# Fitting a minibinder to a UPF0301 protein

The site on UPF0301 protein J2S42_003360, from Actinomycetota, mixes greasy side chains with acidic ones and glycine-containing loops. A binder must bury nonpolar surface there without stranding polar groups away from water.

The target sequence, possibly one domain of the protein: MESMTGRLLVATPSLKDPNFDRTVVLLVAHETGGALGVVLNRATEVPVAEVLGKWGSLAGDPAVLFEGGPVAPESAICLARTRPSVKRPSGFHPVSGGVGTVDLSADPESLGDNLAGLRVFAGYSGWSPGQLEEEISAGSWFVFDALPGDAFVSRPDDLWAMVLKRQGGIMAAVAHFPADPTLN

The starting 70-residue minibinder: RRRKLRKSEPELVDRERLAELLRSGARVTLQFFDADGELVEIDFDPGDEIDPEIEAILDSYVVAAVIRLN

This is the structural model for those sequences.
Amino acid sequence: MESMTGRLLVATPSLKDPNFDRTVVLLVAHETGGALGVVLNRATEVPVAEVLGKWGSLAGDPAVLFEGGPVAPESAICLARTRPSVKRPSGFHPVSGGVGTVDLSADPESLGDNLAGLRVFAGYSGWSPGQLEEEISAGSWFVFDALPGDAFVSRPDDLWAMVLKRQGGIMAAVAHFPADPTLN
Amino acid sequence: RRRKLRKSEPELVDRERLAELLRSGARVTLQFFDADGELVEIDFDPGDEIDPEIEAILDSYVVAAVIRLN
């Protein structure tokens, strides 16, 4: 089994779970022992500055808290991207392609010059051993390479369709599949 | 609806990192999904030991730890 750490899970139209329908998930870890991921495209109306103070000035537009998944919803994962020519800051833990997690215990003022983007997610998504592979095999998820900007998009409602469209072919046609209003 | 957010972050942990957190005085909840797909949470307080069953979990699963704030 090849690790899919750093890749995207894109919910297929057949996925009806309200926690994940029409989501794009960045896999932070994928190992034989399971997986952990962050939903990228479910913004809230809560400004990062109101809950995390100085971190708000580092958060990209929209500078709001995102819902990363149903596990530990009162805890946060902070994703960031590094600048290509800058040394990796202390408290940054790489995932893939210059994107990684940042310790919230770090001083945000010390990080600002080293980061090209930052976003704060409440909660995360988890899979038991073998569970993600079964869901992919059952047609619940497409798996695609991530671009570094995917976790920091300014228009989260467009991300699902954007990722599908950039694949071309049949996947671009899937991008026109209408959302299921009964899942809202 | 306003979300309450604790300034605690889930982090992936192994035995050495869990031991370090407990020695520092942290109160920790481990989180992982078991073979049946169920979320398992195990609380640790300072002074608790990492017994062989916990070591096996840390070796077998993707485990996140969240520091509990009092």

All structures and binding effects here come from computation, not experiment. Each variant is made from, and compared with, the baseline, meaning the best design so far. Residues belong to the binder unless marked as the target's.

## V62H

Q: Where does V62H stand relative to the baseline?

A: Behind it in predicted binding, so V62 stays. Neither the start nor this loop variant docks reliably, so contacts cannot explain why.

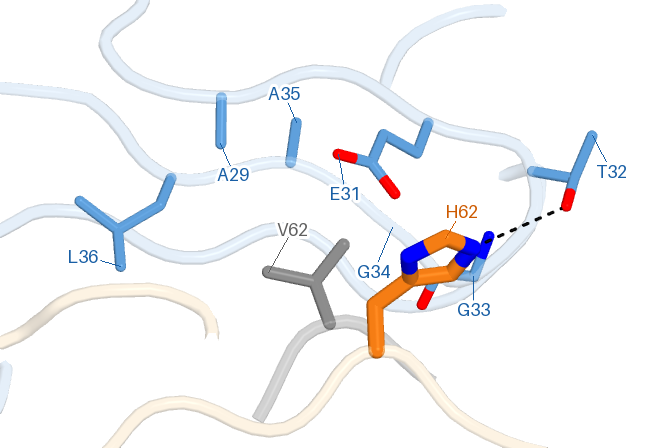
V62H with target A29 and E31 through L36, showing the old side chain gray, the new one orange and target residues blue. Only one of the repeated predictions is pictured each time, with dashes for its possible hydrogen bonds; the description keeps to bonds found in a majority of the models.

## L5G and Q31H

Q: Do L5G and Q31H make the binder less sticky?

A: No, it is predicted to be about equally sticky, and neither is kept. With these mutations, in a loop and the second strand, the binder's placement remains uncertain.

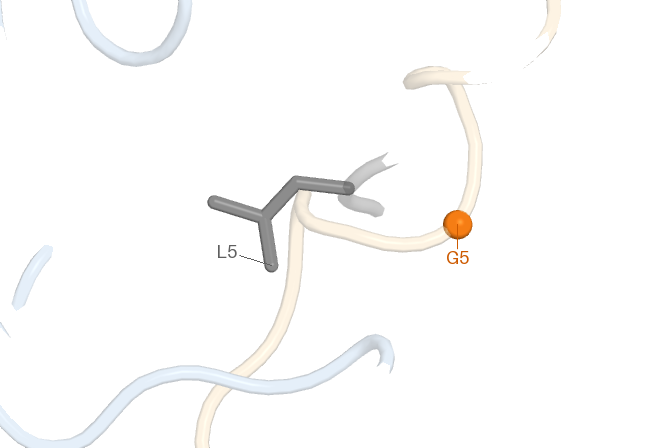
L5G, with the old binder overlaid on the new pose and no target residue near enough to draw.

## E9V

Q: Does E9V improve binding?

A: Yes, predicted binding goes up, and E9V enters the baseline. The binder now has a credible pose, with V9 in its first strand against target L104. Removing a negative charge may help on this partly acidic surface.

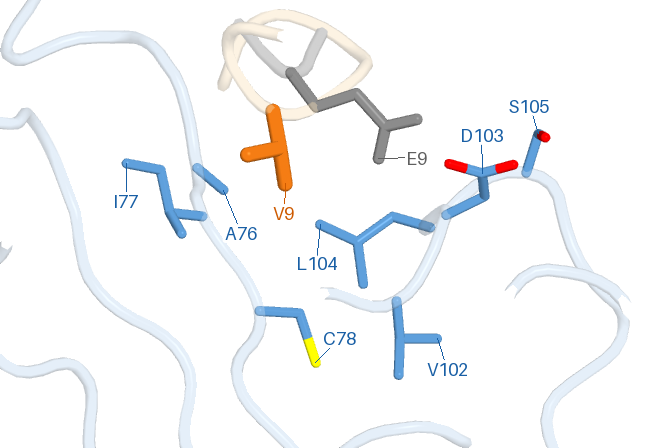
E9V with target A76 through C78 and V102 through S105.

## S60R

Q: Does the S60R variant bind less or more avidly?

A: Less avidly, as modelled, so S60 stays. Either side chain, in the second helix, only grazes target G33. Elsewhere, R3 gains a salt bridge to target E67 while L12 leaves target L36, which may cost more than the bridge repays.

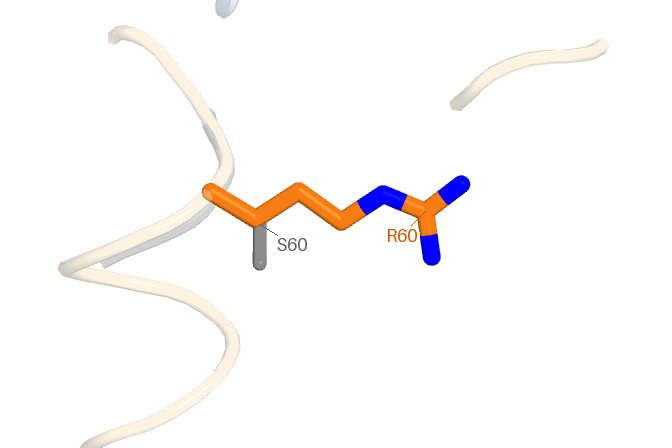
S60R, with no target residue near enough to draw.

## Q31H

Q: Where does Q31H alone stand against the baseline?

A: Behind it, by prediction, and it is dropped. Q31 hydrogen-bonds to target Y124, whereas the histidine variant has no dependable pose. A rigid ring may be unable to reproduce the reach of glutamine's flexible amide.

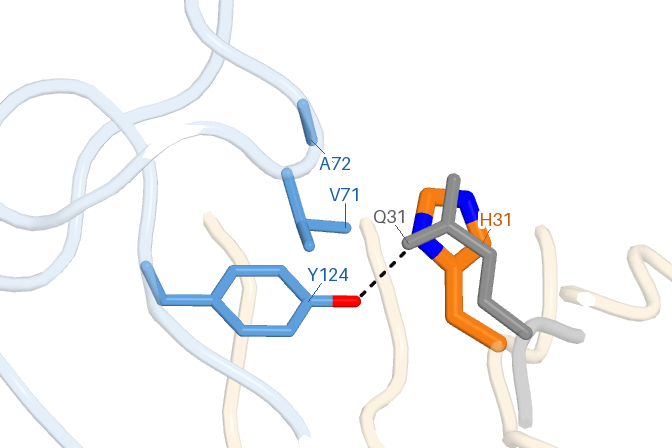
Q31H with target V71, A72 and Y124.

## P10M and E11Y

Q: With P10M and E11Y, does the binder become less sticky?

A: No, it is predicted to become stickier, and both first-strand mutations are kept. M10 retains proline's contacts with target I77 and Y124 and adds a backbone hydrogen bond to target A76. Y11 rests against target D103, where E11 had put like charges close together. R17 gains a hydrogen bond to target H93, while V62 loses its packing against target G33. Better strand pairing and relieved repulsion are both plausible, but neither is isolated.

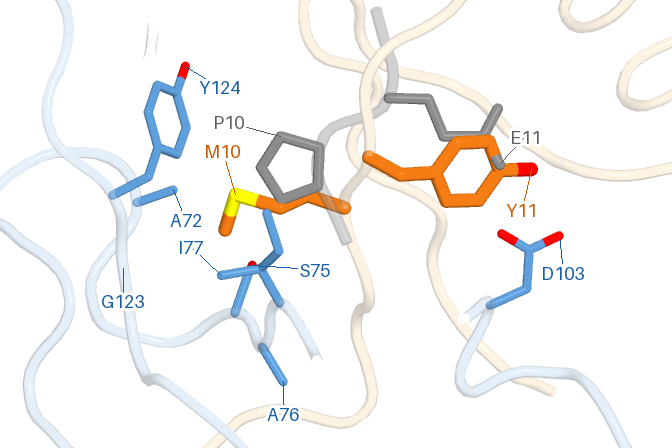
P10M and E11Y with target residues including A76, I77, D103 and Y124.

## Y61I and V62F

Q: Do Y61I and V62F improve binding?

A: No, predicted binding is far worse, and both are discarded. In the baseline loop, Y61 lies against target P129, while V62 touches target E31, G34 and A35 and shares a backbone hydrogen bond with target G33. The variant cannot be placed reliably, and either mutation could be responsible.

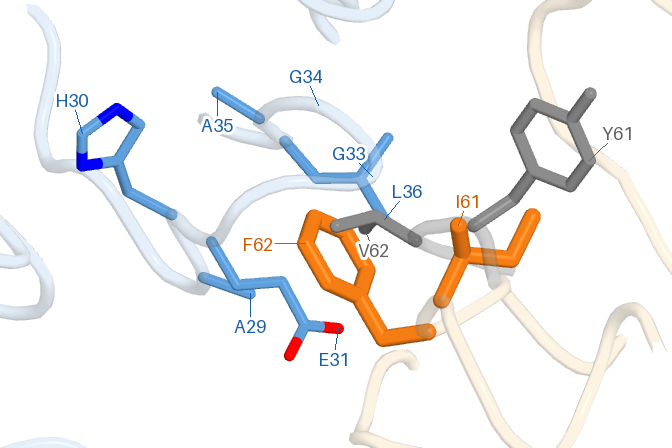
Y61I and V62F with target A29 through E31 and G33 through L36.

## V9I and V62W

Q: Does the variant with V9I and V62W bind less or more avidly?

A: Far less avidly, by prediction, so both valines stay. I9 loses target L104 and merely brushes target A76. W62 shifts onto target A29, H30 and E31 without the backbone bond to target G33, and L12 loses target A29. Tryptophan may be too bulky here, though I9 could share the blame.

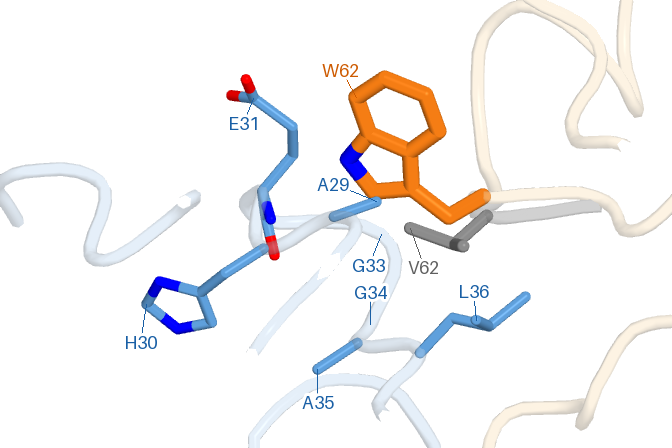
V62W with target A29 through E31 and G33 through L36.

## S60R on the current baseline

Q: Where does S60R stand now?

A: Level with the baseline in predicted binding, and it is not kept. Position 60 again only skims target G33. Its earlier penalty apparently depends on the surrounding design.

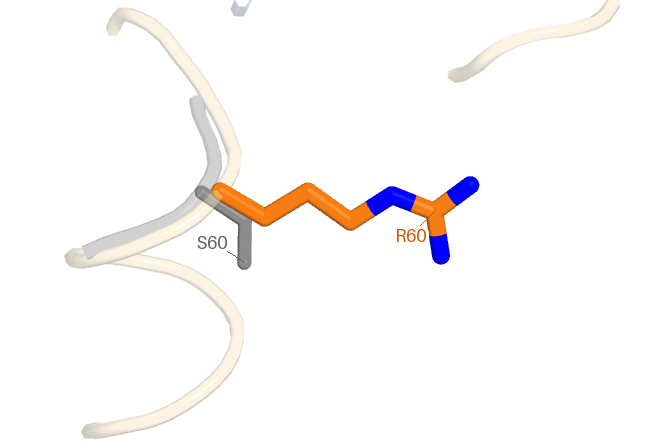
S60R, with no target residue within drawing range.

## V9Q and V62T

Q: Do V9Q and V62T make the binder less sticky?

A: No, predicted stickiness is about equal, and the baseline stands. Q9 still touches target L104, adds target D103, and hydrogen-bonds to the backbone of target V102 and L104. T62, similar to valine in shape, keeps the bond to target G33 and adds one to the backbone of target G34. L5 gains target A76, but S8 loses target S75 and L12 loses target A29. The new hydrogen bonds may only repay the cost of shedding water.

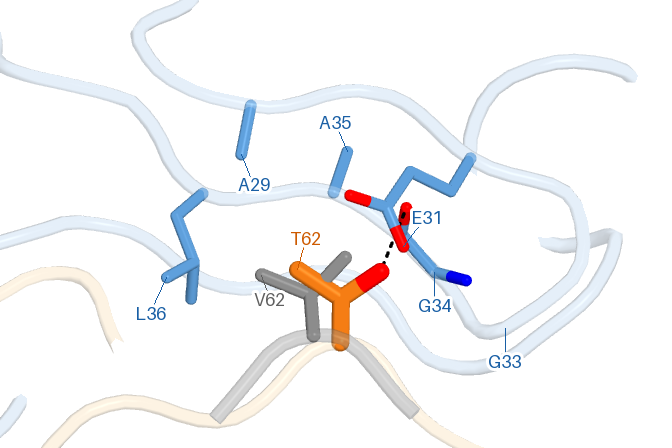
V62T with target A29, E31 and G33 through L36.

## A64D

Q: Does A64D make binding better?

A: No, computed binding is far worse, so A64 stays. In the fourth strand, alanine meets target Y124, and aspartate also reaches target L36. V62 gains packing against target G33, but R17 loses its bond to target H93 and L69 leaves target S105. A larger, charged group probably fits this nonpolar spot poorly.

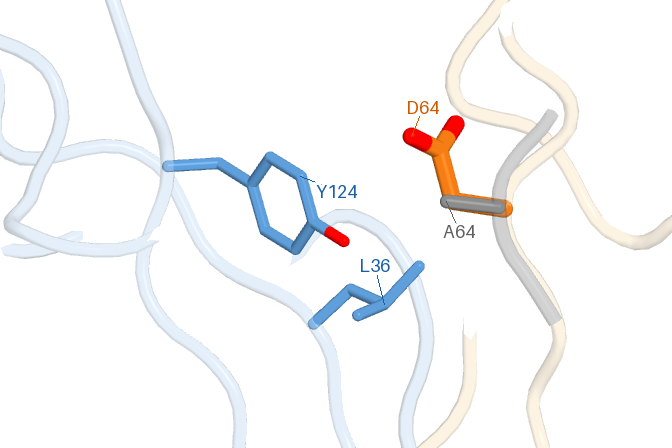
A64D with target L36 and Y124.

## R2G and L5M

Q: With R2G and L5M, does the binder hold less or more avidly?

A: About equally avidly, as modelled, and neither loop mutation is kept. Position 2 makes no lasting contact either way. M5 retains target V51, E74 and S75 and trades target L65 for target A76 and A122, seemingly an even exchange.

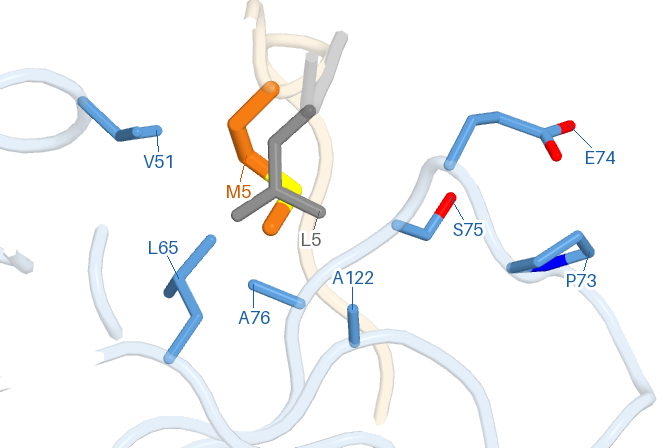
L5M with target V51, L65, P73 through A76, and A122.

## L12F and A35D

Q: Where do L12F and A35D put the binder relative to the baseline?

A: Ahead in predicted binding, so both loop mutations carry forward. L12 touches target V28, A29 and L36, yet F12 has no persistent partner, and position 35 only grazes target P129 either way. V62 gains packing against target G33, while S8 loses target S75. These contacts do not explain the gain.

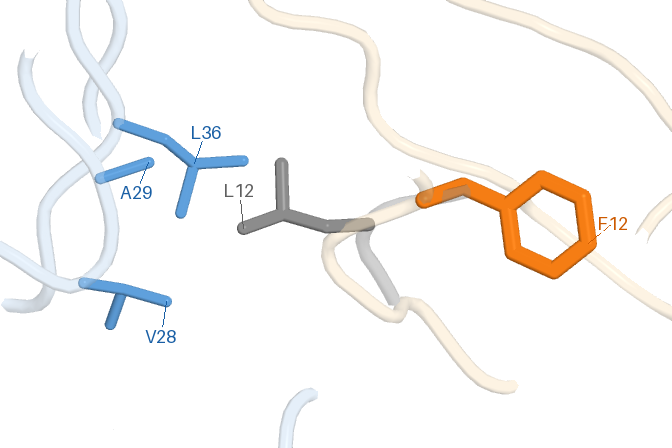
L12F with target V28, A29 and L36.

## D35V

Q: Does D35V make the binder less sticky?

A: No, it is expected to be about as sticky, and D35 stays. Both side chains scarcely reach target P129, so charge here seems to matter little.

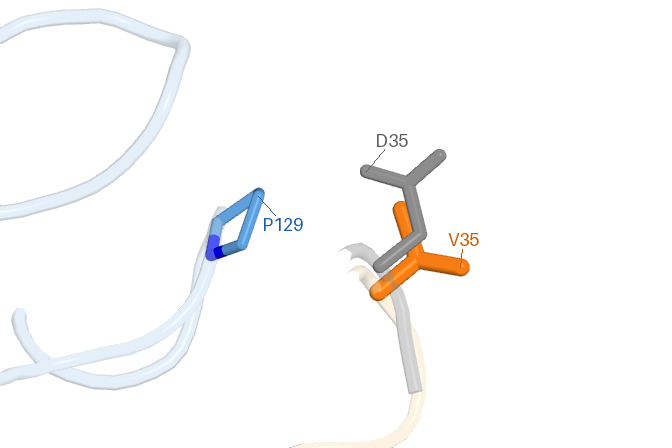
D35V with target P129.

## M10Q

Q: Does M10Q improve binding?

A: No, predicted binding stays about the same, and M10 remains. In this baseline, M10 leans on target D103. Q10 has no stable contact, but R17 gains a salt bridge to that aspartate, which may compensate.

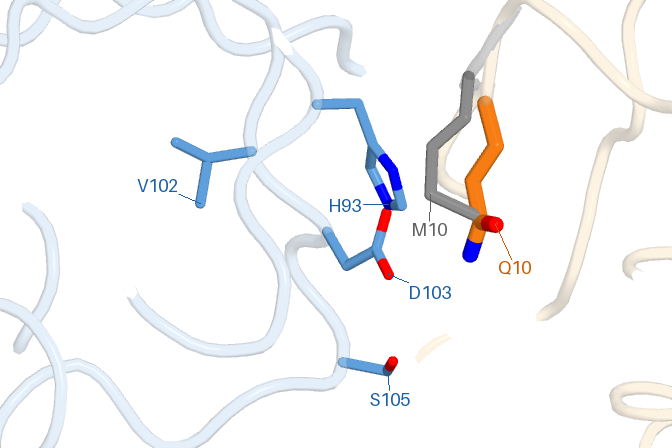
M10Q with target H93, V102, D103 and S105.

## Y11L

Q: Does the Y11L variant bind less or more avidly?

A: More avidly, by prediction, and it becomes the baseline. Y11 by now touches target A29 and hydrogen-bonds to target E31. L11 instead nestles against target V28, L36 and Y124, a hydrophobic patch that probably suits leucine. F12 gains target E31, while L5 trades target E74 for target L52 and a backbone hydrogen bond with target V51.

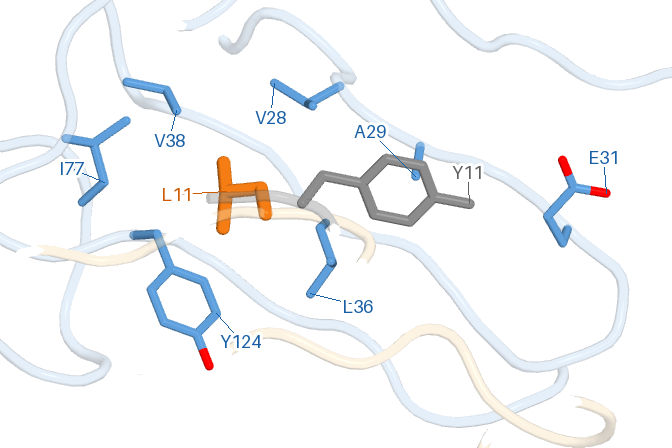
Y11L with target residues including V28, A29, E31, L36 and Y124.

## L11I and V62Y

Q: Where does the variant with L11I and V62Y stand?

A: Far behind the baseline in predicted binding, so neither is kept. I11 swaps target Y124 for target I77 and T101. Y62 keeps the backbone bond to target G33 but no longer packs against target G33 through A35. L5 loses its bond to target V51 and its contact with target A76, and F12 leaves target E31. Aromatic bulk at 62 is again suspect, but not isolated.

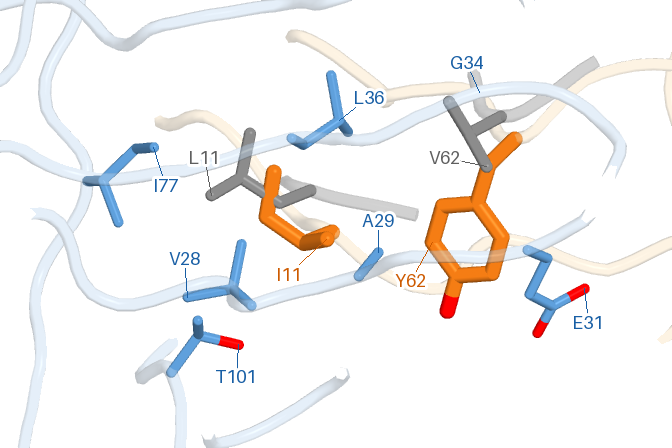
L11I and V62Y with target V28, A29, E31, G34, L36, I77 and T101.

## A64I

Q: Does A64I make the binder less sticky?

A: Yes, far less sticky by prediction, so A64 stays. Like aspartate, isoleucine touches target L36 as well as target Y124. L5 and R6 shift toward target E74, and L5 loses its bond to target V51. K7 and S8 lose target S75 and L104, respectively. Since charged and greasy replacements both suffer, size is the likely problem.

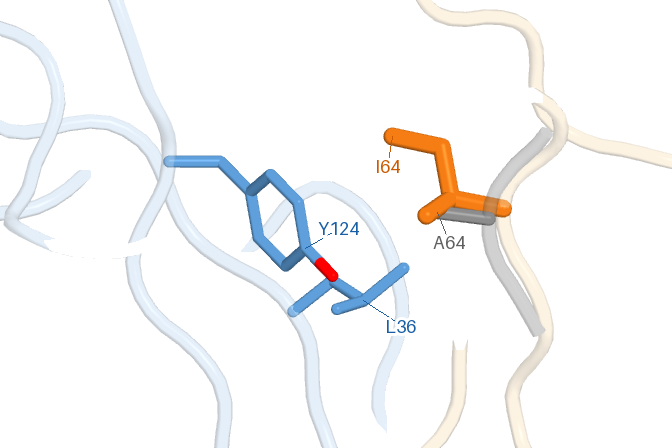
A64I with target L36 and Y124.

## The resulting design

The best design is the Y11L variant: RRRKLRKSVMLFVDRERLAELLRSGARVTLQFFDDDGELVEIDFDPGDEIDPEIEAILDSYVVAAVIRLN

Relative to the start, it carries E9V, P10M, E11L, L12F and A35D. It is predicted to bind far better, with a confidently modelled interface.

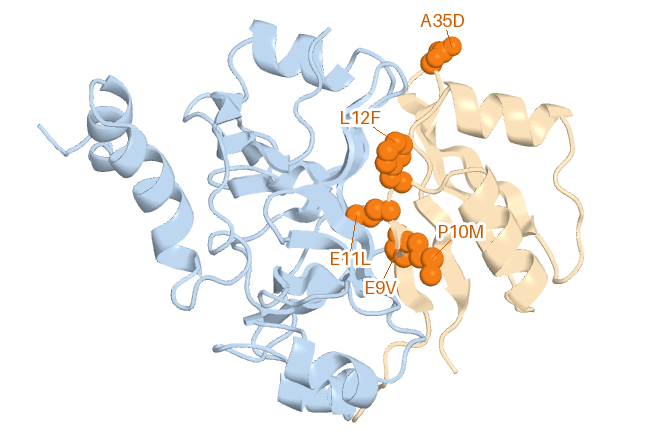
The final complex, with the target pale blue, the binder pale orange and side chains that differ from the start as orange spheres.

## What this target wants

The predictions favor a first strand whose backbone pairs with target A76 through K7 and V9. They prefer an uncharged residue to glutamate at 9, and leucine at 11 against target V28, L36 and Y124. Target Y124 also takes a hydrogen bond from glutamine at 31 and contact from a small alanine at 64.

At 62, the predictions favor a compact side chain beside target G33 through L36: valine, or threonine, which is tolerated alongside V9Q. Leucine or methionine serves at 5, near target V51, while 10 and 35 accept both polar and nonpolar residues.

The modelled results argue against histidine at 31, larger residues at 64 and probably rings at 62, although only histidine is tested alone there.